The target is a DUF7716 domain-containing protein from Pseudomonas.

Target sequence: MIRYKNFGSLLAEVDNLDKFGTLFACKSGWAEDPSNTEILLLLGDDELENLDESGNPVLANKYGASYFFDVEIFQSVIDLQRKNNSKSNVNDYIHAINYYLENDDFYEVT

Starting antibody Fv, numbered sequentially along each chain: VH: QVQLVQSGAEVKKPGASVKVSCKASGYTFTNTDMNWMRQAPGQGLEWMGWIFPDGSGTTYADKFQGRVTFTLDTSISTAYMELSRLRSDDTAVYYCARPGETGSVALAYWGQGTLVTVSS VL: DVVMTQSPLSLPVTLGQPASISCRSSQSFSTGQRNHLLHWYLQKPGQSPQLLIYLKVLRDSGVPDRFSGSGSGTDFTLKISRVEAEDVGVYYCMQDAQYPPTFGQGTKLEIK

The two are predicted to dock like this:
Amino acid sequence: MIRYKNFGSLLAEVDNLDKFGTLFACKSGWAEDPSNTEILLLLGDDELENLDESGNPVLANKYGASYFFDVEIFQSVIDLQRKNNSKSNVNDYIHAINYYLENDDFYEVT
Amino acid sequence: QVQLVQSGAEVKKPGASVKVSCKASGYTFTNTDMNWMRQAPGQGLEWMGWIFPDGSGTTYADKFQGRVTFTLDTSISTAYMELSRLRSDDTAVYYCARPGETGSVALAYWGQGTLVTVSS
Amino acid sequence: DVVMTQSPLSLPVTLGQPASISCRSSQSFSTGQRNHLLHWYLQKPGQSPQLLIYLKVLRDSGVPDRFSGSGSGTDFTLKISRVEAEDVGVYYCMQDAQYPPTFGQGTKLEIK
């Protein structure tokens, strides 16, 4: 498991994330202060398939985190935002992420 | 611009081995995985496996386990696929391909293909 | 392994008419987000496969907007609003939502 102390540190490593990993975060923390929310990267069957009775990874529950993104989808949201606006700031990425989470669809800037 | 250039066509006897090369250019070779596919004449695409140039792993599709080997030479940005104990039904076009700039496994860049003919 | 089943396998189409290709997975994917991990390729005669649609819905660079992808659950669709002569070839869906990645068997589009 890898812990990213805030969104900016995750974003700095986005291209190096293991695409088979899954991201977990505190939902209320992301909703209230996404820039400062800790994000967990879980990798491999030992971390991702070791579930509690509700179907959540035991390791994510230890840190109060719930399912946030599959890495492949997260990387795709970030890359699309870069492609649509090469001058994107952290808040632009947060907007694209929240759009995806709310709409189950990719944010496309026209 | 990303390019994948494969070695030329090969004719082999049953029981031999073949080694196909895939030279990459236009990107940092260690940043993405390399996939291998094949296509028998008149047939569909078949995934053979992948290799991660960063050393994080190699996986072979079950059908090819024990007969295929993926290797790399990072100094020349080249991936290799070697298939051993060839049979006539290994006659196919072999492709290398890599994902696009997004984080998905969507194979945006393909080599031109290498025809391997296995005949007695 | 996830089996991707395409239909039809052979699709004769009149120039300028719409075409629709179906792809169905043998099982659901583990998360709702992973339902986006479905891609479409075109192999034109004598060429390598080329990416058309990635992440179920996004057109690859340079792909005309007459191509669109959609789907939910186990059912996915590629649509061509008006078929042109350059669209001839074999269309493959591919899932990467669940290891190992698997291709559909292909749909051959022809001008009749």
């Amino acid at each position: 498991m890898i812990r990213y102390k805030n969104f900016g540190s995750l974003l700095a490593e986005v291209d190096n994330l293991d695409k088979f990993g899954t991201l977990f975060a505190c939902k209320s923390g992301w909703a209230e202060d996404p820039s400062n929310t800790e994000i967990l990267l879980l990798l491999g069957d030992d971390e991702l398939e070791n579930l509690d009775e509700s179907g959540n990874p035991v390791l994510a529950n230890k840190y109060g985190a719930s399912y946030f993104f599959d890495v492949e989808i997260f990387q795709s949201v970030i890359d699309l935002q870069r492609k649509n606006n090469s001058k994107s700031n952290v808040n632009d990425y947060i907007h694209a992420i929240n759009y995806y989470l709310e709409n189950d669809d990719f944010y496309e800037v026209t | 611009q990303v390019q994948l250039v494969q070695s030329g066509a090969e004719v082999k006897k049953p029981g031999a081995s073949v080694k196909v090369s895939c030279k990459a250019s236009g990107y940092t070779f260690t940043n993405t995985d390399m996939n291998w596919m094949r296509q028998a004449p008149g047939q569909g695409l078949e995934w053979m496996g992948w290799i991660f140039p960063d050393g994080s792993g190699t996986t072979y599709a079950d059908k090819f386990q024990g007969r295929v080997t993926f290797t790399l030479d990072t100094s020349i940005s080249t991936a290799y696929m070697e298939l051993s104990r060839l049979r006539s039904d290994d006659t196919a076009v072999y492709y290398c391909a890599r994902p696009g700039e997004t984080g998905s496994v969507a194979l945006a860049y393909w080599g031109q293909g290498t025809l391997v003919t296995v005949s007695s | 392994d996830v089996v991707m089943t395409q239909s039809p396998l052979s699709l004769p189409v009149t120039l300028g008419q719409p075409a629709s290709i179906s792809c169905r997975s043998s099982q659901s994917f583990s998360t709702g987000q992973r339902n986006h991990l479905l891609h479409w390729y075109l192999q034109k005669p004598g060429q390598s496969p080329q990416l058309l649609i990635y992440l179920k819905v996004l057109r690859d660079s340079g792909v005309p907007d007459r191509f669109s992808g959609s789907g939910s659950g186990t059912d996915f669709t590629l649509k061509i609003s008006r078929v042109e002569a350059e669209d001839v070839g074999v269309y493959y869906c591919m899932q990467d939502a669940q290891y190992p990645p698997t291709f559909g068997q292909g749909t051959k589009l022809e001008i009749k």

All structures and effects on binding described here are computed, and none has been tested by experiment.

Q: True or false: with the starting design as the template, light Thr31Lys plus light Gln33Trp changes predicted binding very little?

A: False; predicted binding deteriorates sharply. In the template, light Thr31 rests against target Tyr67 and hydrogen-bonds to target Asp70. Light Gln33 nestles among target Tyr67, Phe69, Ile73 and Tyr100, with hydrogen bonds to Tyr67 and the backbone of Phe68 and Asp70. With both CDR-L1 residues replaced, the antibody cannot be placed reliably. Tryptophan may be too bulky for that niche, though either mutation could be responsible.

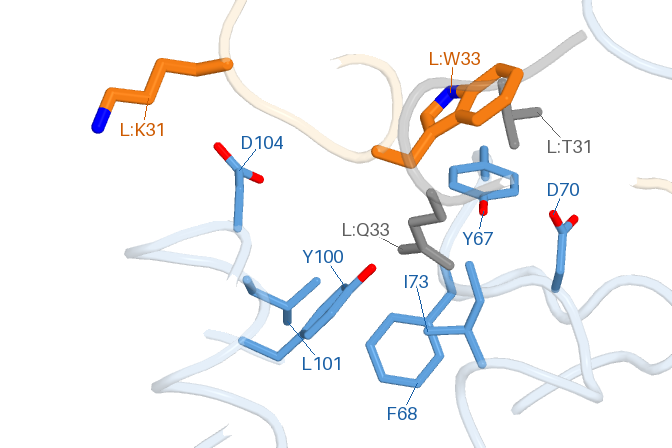
Light Gln33Trp and Thr31Lys, with old side chains in gray, new ones in orange, and target residues including Tyr67, Asp70 and Tyr100 in blue. Each close-up shows one of several predicted models, with close polar atoms joined by dashes; the text goes by what most predictions agree on, which may be fewer bonds.

Q: Is the light His36Asn variant likely to gain or lose affinity for the target?

A: It is predicted to lose a great deal. Light His36, also in CDR-L1, hydrogen-bonds to target Tyr100 and lies against target Tyr100, Asp104 and Phe106. The variant has no dependable bound model. Asparagine can still form hydrogen bonds, so the loss suggests that the ring's reach and flat surface matter here.

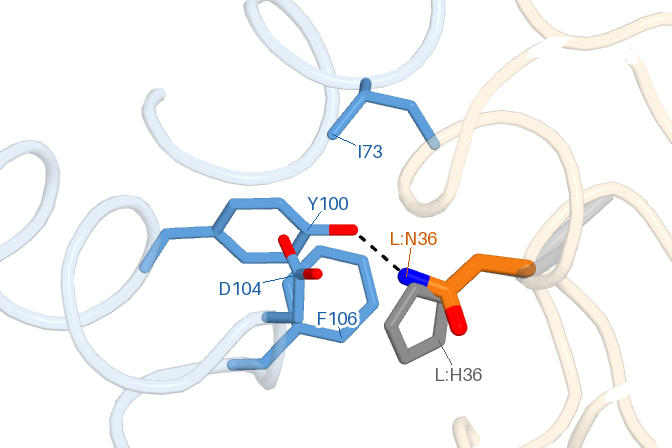
Light His36Asn beside target Ile73, Tyr100, Asp104 and Phe106.

Q: Before light Gln33Asn with light Leu37His goes on the order sheet, does the pair hurt binding?

A: Yes, predicted binding suffers badly. Light Leu37 normally leans on target Glu72 and Ile73, and histidine makes that spot more polar. Asparagine keeps the amide of light Gln33 but may fall short of the target backbone. No convincing complex emerges, and this round cannot divide the blame.

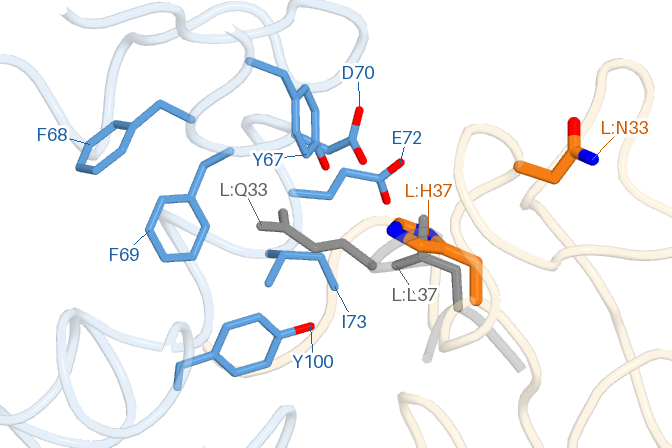
Light Gln33Asn and Leu37His, laid onto the template's pose, near target Tyr67, Asp70, Glu72 and Ile73.

Q: Does heavy Trp50Tyr with light Leu37Arg reduce the binder's affinity?

A: Yes, computed affinity falls steeply. Heavy Trp50, in CDR-H2, contacts target Phe20, and tyrosine offers a smaller aromatic face. Arginine at light 37 could in principle pair with target Glu72, but it also brings a charge next to hydrophobic target Ile73. Both explanations are tentative, since the variant's placement is uncertain.

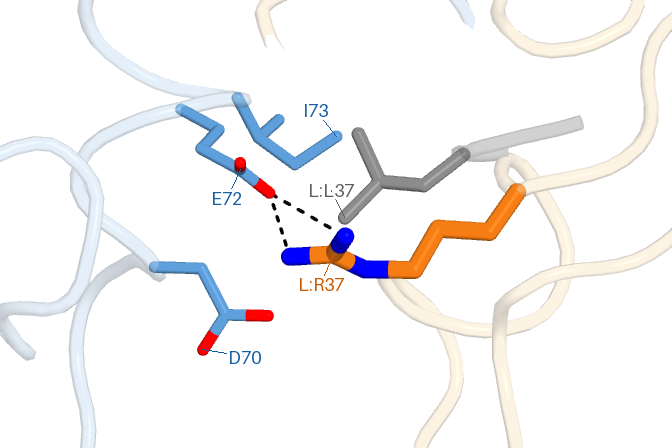
Light Leu37Arg with target Asp70, Glu72 and Ile73.

Q: What is the predicted binding consequence of heavy Thr102Phe with heavy Ser104Arg?

A: Improvement. The old CDR-H3 residues only graze the target, heavy Thr102 at target Ser76 and Asp79, and heavy Ser104 at target Glu72 and Ser76. Now heavy Phe102 lies against target Lys83, while heavy Arg104 forms salt bridges with target Asp15 and Asp79 and contacts target Gln75. Together these gains seem to outweigh the arginine's closeness to positively charged target Arg82. Both mutations enter the template.

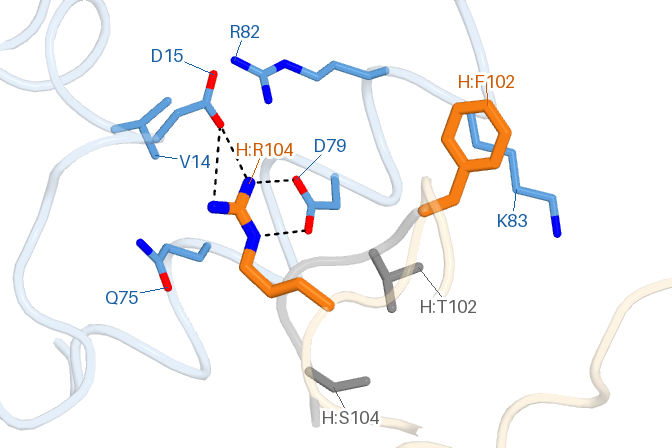
Heavy Ser104Arg and Thr102Phe, with the old binder laid onto the new pose, near target Asp15, Gln75, Asp79, Arg82 and Lys83.

Q: True or false: compared with this new template, heavy Arg104Ser plus light Pro101Tyr makes little difference?

A: False; modelled binding is far weaker, and the complex is no longer well defined. Restoring serine removes the charge that pairs with target Asp15 and Asp79. Light Pro101 has no lasting target contact, but it may hold CDR-L3 in shape, so the loss cannot be assigned to the arginine alone.

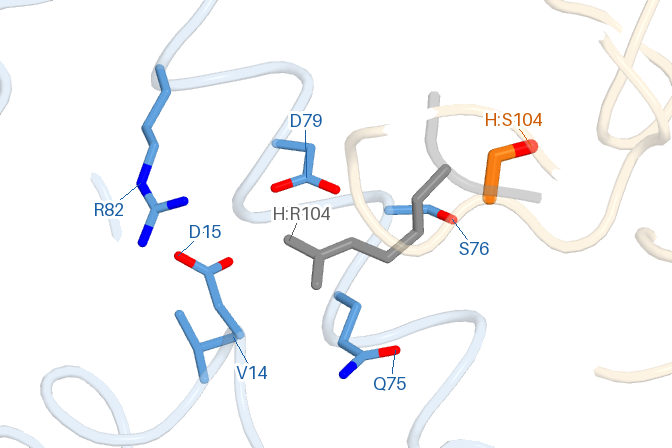
Heavy Arg104Ser among target Asp15, Gln75, Asp79 and Arg82.

Q: Would you expect light Asp96Thr with light Tyr99Met to gain or lose affinity?

A: The prediction is a gain. In CDR-L3, light Asp96 holds a negative charge close to target Glu72, whereas neutral threonine just brushes that residue. Light Tyr99 has no consistent partner, whereas methionine settles against target Phe20. Less repulsion and added hydrophobic contact may both contribute, and the template takes both mutations.

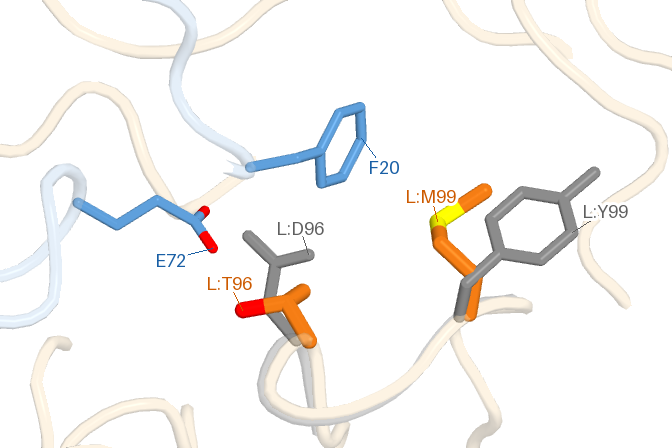
Light Asp96Thr and Tyr99Met with target Phe20 and Glu72.

Q: Suppose we order light Leu37Ile on its own. Does it hurt binding?

A: Yes, predicted binding suffers. Leucine touches target Glu72 and Ile73, while isoleucine keeps only Ile73. Branching nearer the backbone probably fits this spot less well. A new contact between light Leu58 and target Glu108 does not make up the difference, so light Leu37 stays.

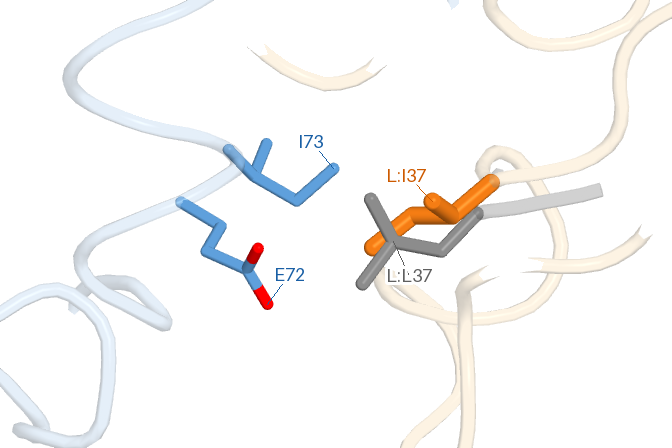
Light Leu37Ile next to target Glu72 and Ile73.

Q: Does light Thr31His with light Thr96Asn lower affinity?

A: No, predicted affinity stays about the same. Histidine gives up the hydrogen bonds of light Thr31 to target Tyr67 and Asp70 but still rests against Tyr67. Asparagine at light 96 loses only a faint contact with target Glu72 and remains uncharged. Those interactions appear dispensable, unless the mutations offset each other. The template is unchanged.

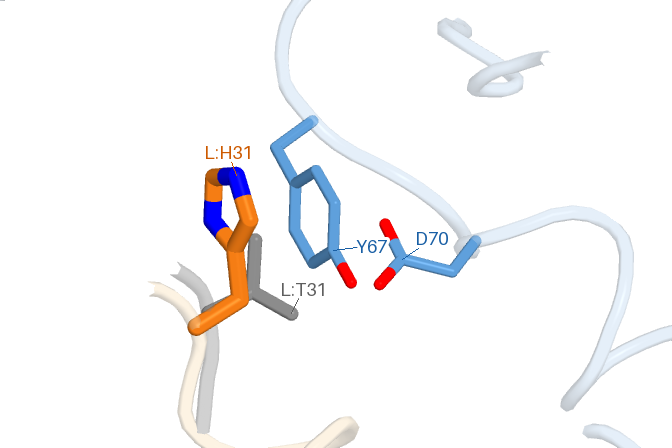
Light Thr31His beside target Tyr67 and Asp70.

Q: What verdict describes the predicted effect of heavy Trp50Tyr with light Gln33Arg?

A: Decline, and a large one. Heavy Trp50 contacts target Lys19 and Phe20 in the current template, and tyrosine may cover them less well. At light 33, arginine is longer than glutamine and its side chain cannot accept a hydrogen bond, which could disrupt pairing with the target backbone. There is no trustworthy complex to inspect, and neither mutation is isolated.

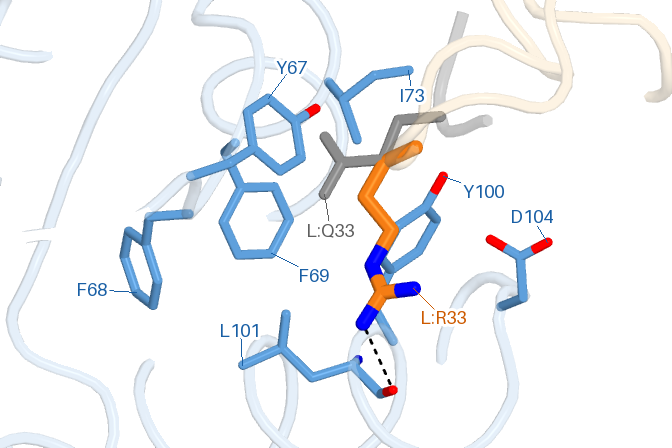
Light Gln33Arg amid target Tyr67, Phe68, Phe69, Ile73 and Tyr100.

Q: True or false: light Thr31Ser plus light Arg34Asn leaves binding much as it is?

A: False; predicted binding drops a long way. Light Arg34 lies along target Asp70 and forms salt bridges with target Asp70 and Glu72, while asparagine scarcely reaches Asp70. Serine at light 31 retains the hydrogen bonds but loses the packing against target Tyr67. The missing charge is a plausible cause, though threonine's methyl group may matter too. Light Leu58 picks up target Glu108 without rescuing the variant.

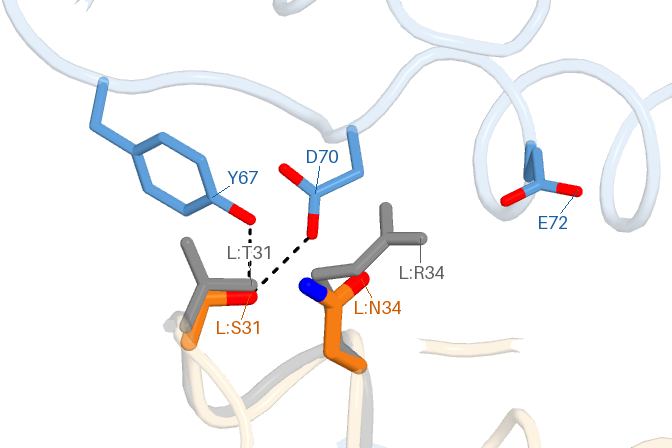
Light Thr31Ser and Arg34Asn with target Tyr67, Asp70 and Glu72.

Q: Is light Gln33Asn, by itself, likely to gain or lose affinity?

A: It is predicted to lose heavily. Shortening the side chain by one methylene is enough to leave the antibody without a credible docking position. The likely reason is that the amide needs glutamine's length to reach target Tyr67 and the backbone of target Phe68 and Asp70.

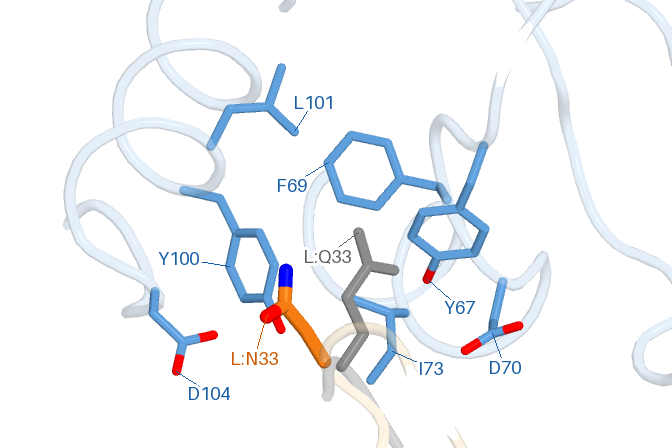
Light Gln33Asn among target Tyr67, Phe69, Asp70, Ile73 and Tyr100.

Q: Before we order light Thr31Gln, does it harm binding?

A: Yes, modelled binding suffers greatly. Threonine hydrogen-bonds to target Tyr67 and Asp70 and sits against the tyrosine, while glutamine keeps no stable contact. Light Leu58 again reaches target Glu108, to no avail. Set beside the tolerated histidine variant, this suggests that packing against target Tyr67 is the main job of light 31.

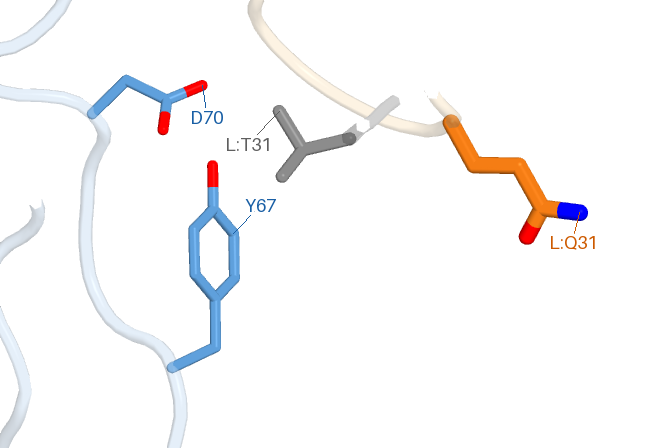
Light Thr31Gln near target Tyr67 and Asp70.

Q: Does heavy Arg104Trp with light Gln33Val reduce affinity for the target?

A: Yes, the predicted reduction is severe, and the binding geometry becomes uncertain. Tryptophan cannot replace the salt bridges from heavy Arg104 to target Asp15 and Asp79, and valine's side chain cannot supply the hydrogen bonds of light Gln33. Either loss could account for the result.

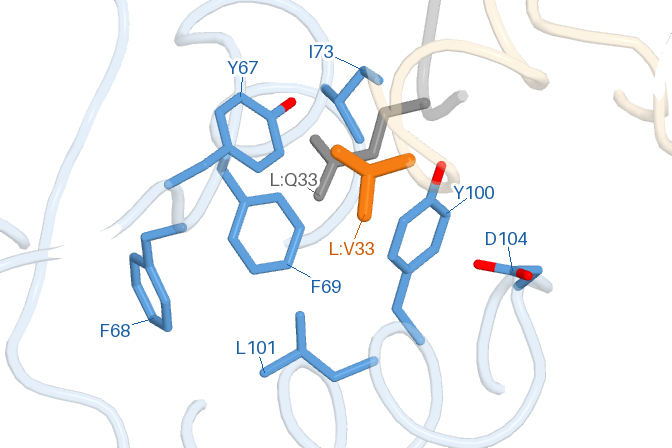
Light Gln33Val with target Tyr67, Phe68, Phe69, Ile73 and Tyr100.

Q: What does heavy Gly103Ile do to predicted binding?

A: Improvement, by a wide margin. The glycine has no steady contact, and isoleucine only skims target Asp79, so direct contact explains little. Elsewhere, heavy Phe102 now lies against target Arg82, and in CDR-L2 light Leu58 meets target Glu108 and light Ser61 hydrogen-bonds to target Lys83. Replacing flexible glycine may steady CDR-H3 and adjust how the antibody sits. The mutation joins the template.

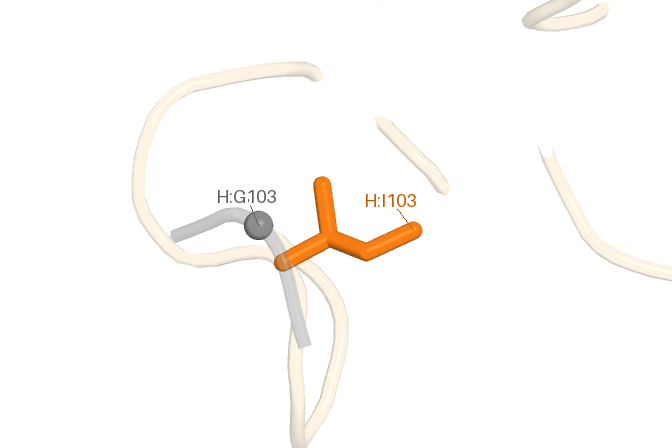
Heavy Gly103Ile, with no target residue near enough to be drawn.

The best design of the series carries heavy Thr102Phe, Gly103Ile and Ser104Arg with light Asp96Thr and Tyr99Met. It is predicted to bind far better than the start, and its interface is modelled with confidence.

Final sequence: VH: QVQLVQSGAEVKKPGASVKVSCKASGYTFTNTDMNWMRQAPGQGLEWMGWIFPDGSGTTYADKFQGRVTFTLDTSISTAYMELSRLRSDDTAVYYCARPGEFIRVALAYWGQGTLVTVSS VL: DVVMTQSPLSLPVTLGQPASISCRSSQSFSTGQRNHLLHWYLQKPGQSPQLLIYLKVLRDSGVPDRFSGSGSGTDFTLKISRVEAEDVGVYYCMQTAQMPPTFGQGTKLEIK

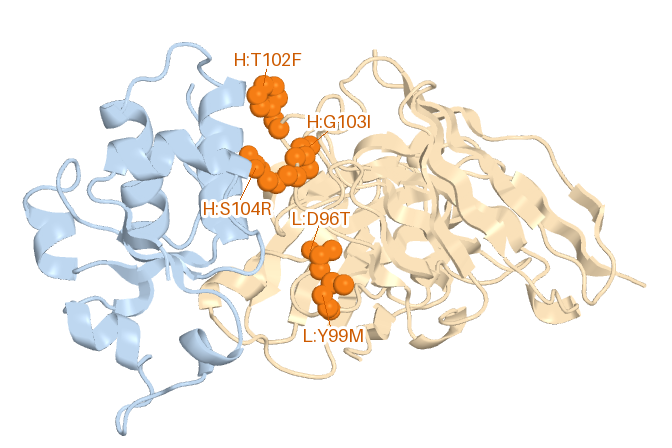
The whole final complex, with the target in pale blue, the binder in pale orange, and side chains that differ from the start as orange spheres.

So what does this target want from a binder? The predictions favor a closely fitted CDR-L1: glutamine at light 33 to reach the target backbone, histidine at light 36 against target Tyr100 and Phe106, leucine at light 37 against target Ile73, and a residue at light 31 that packs with target Tyr67. They also favor answering the target's acids with arginine, at light 34 for target Asp70 and Glu72 and at heavy 104 for target Asp15 and Asp79, while keeping light 96 neutral. These charge preferences rest on paired mutations.

Hydrophobic side chains complete the modelled interface. Heavy Trp50 and light Met99 meet target Phe20, and light Leu55, Val57 and Leu58, never varied here, cover target Phe106. Heavy Phe102 lies along target Arg82 and Lys83, with isoleucine strongly preferred to glycine at heavy 103. The predictions argue against resizing light 33, giving up the salt bridges or placing an acid near target Glu72. They also warn against assuming that a conservative swap is safe, since even light Gln33Asn and Leu37Ile weaken computed binding.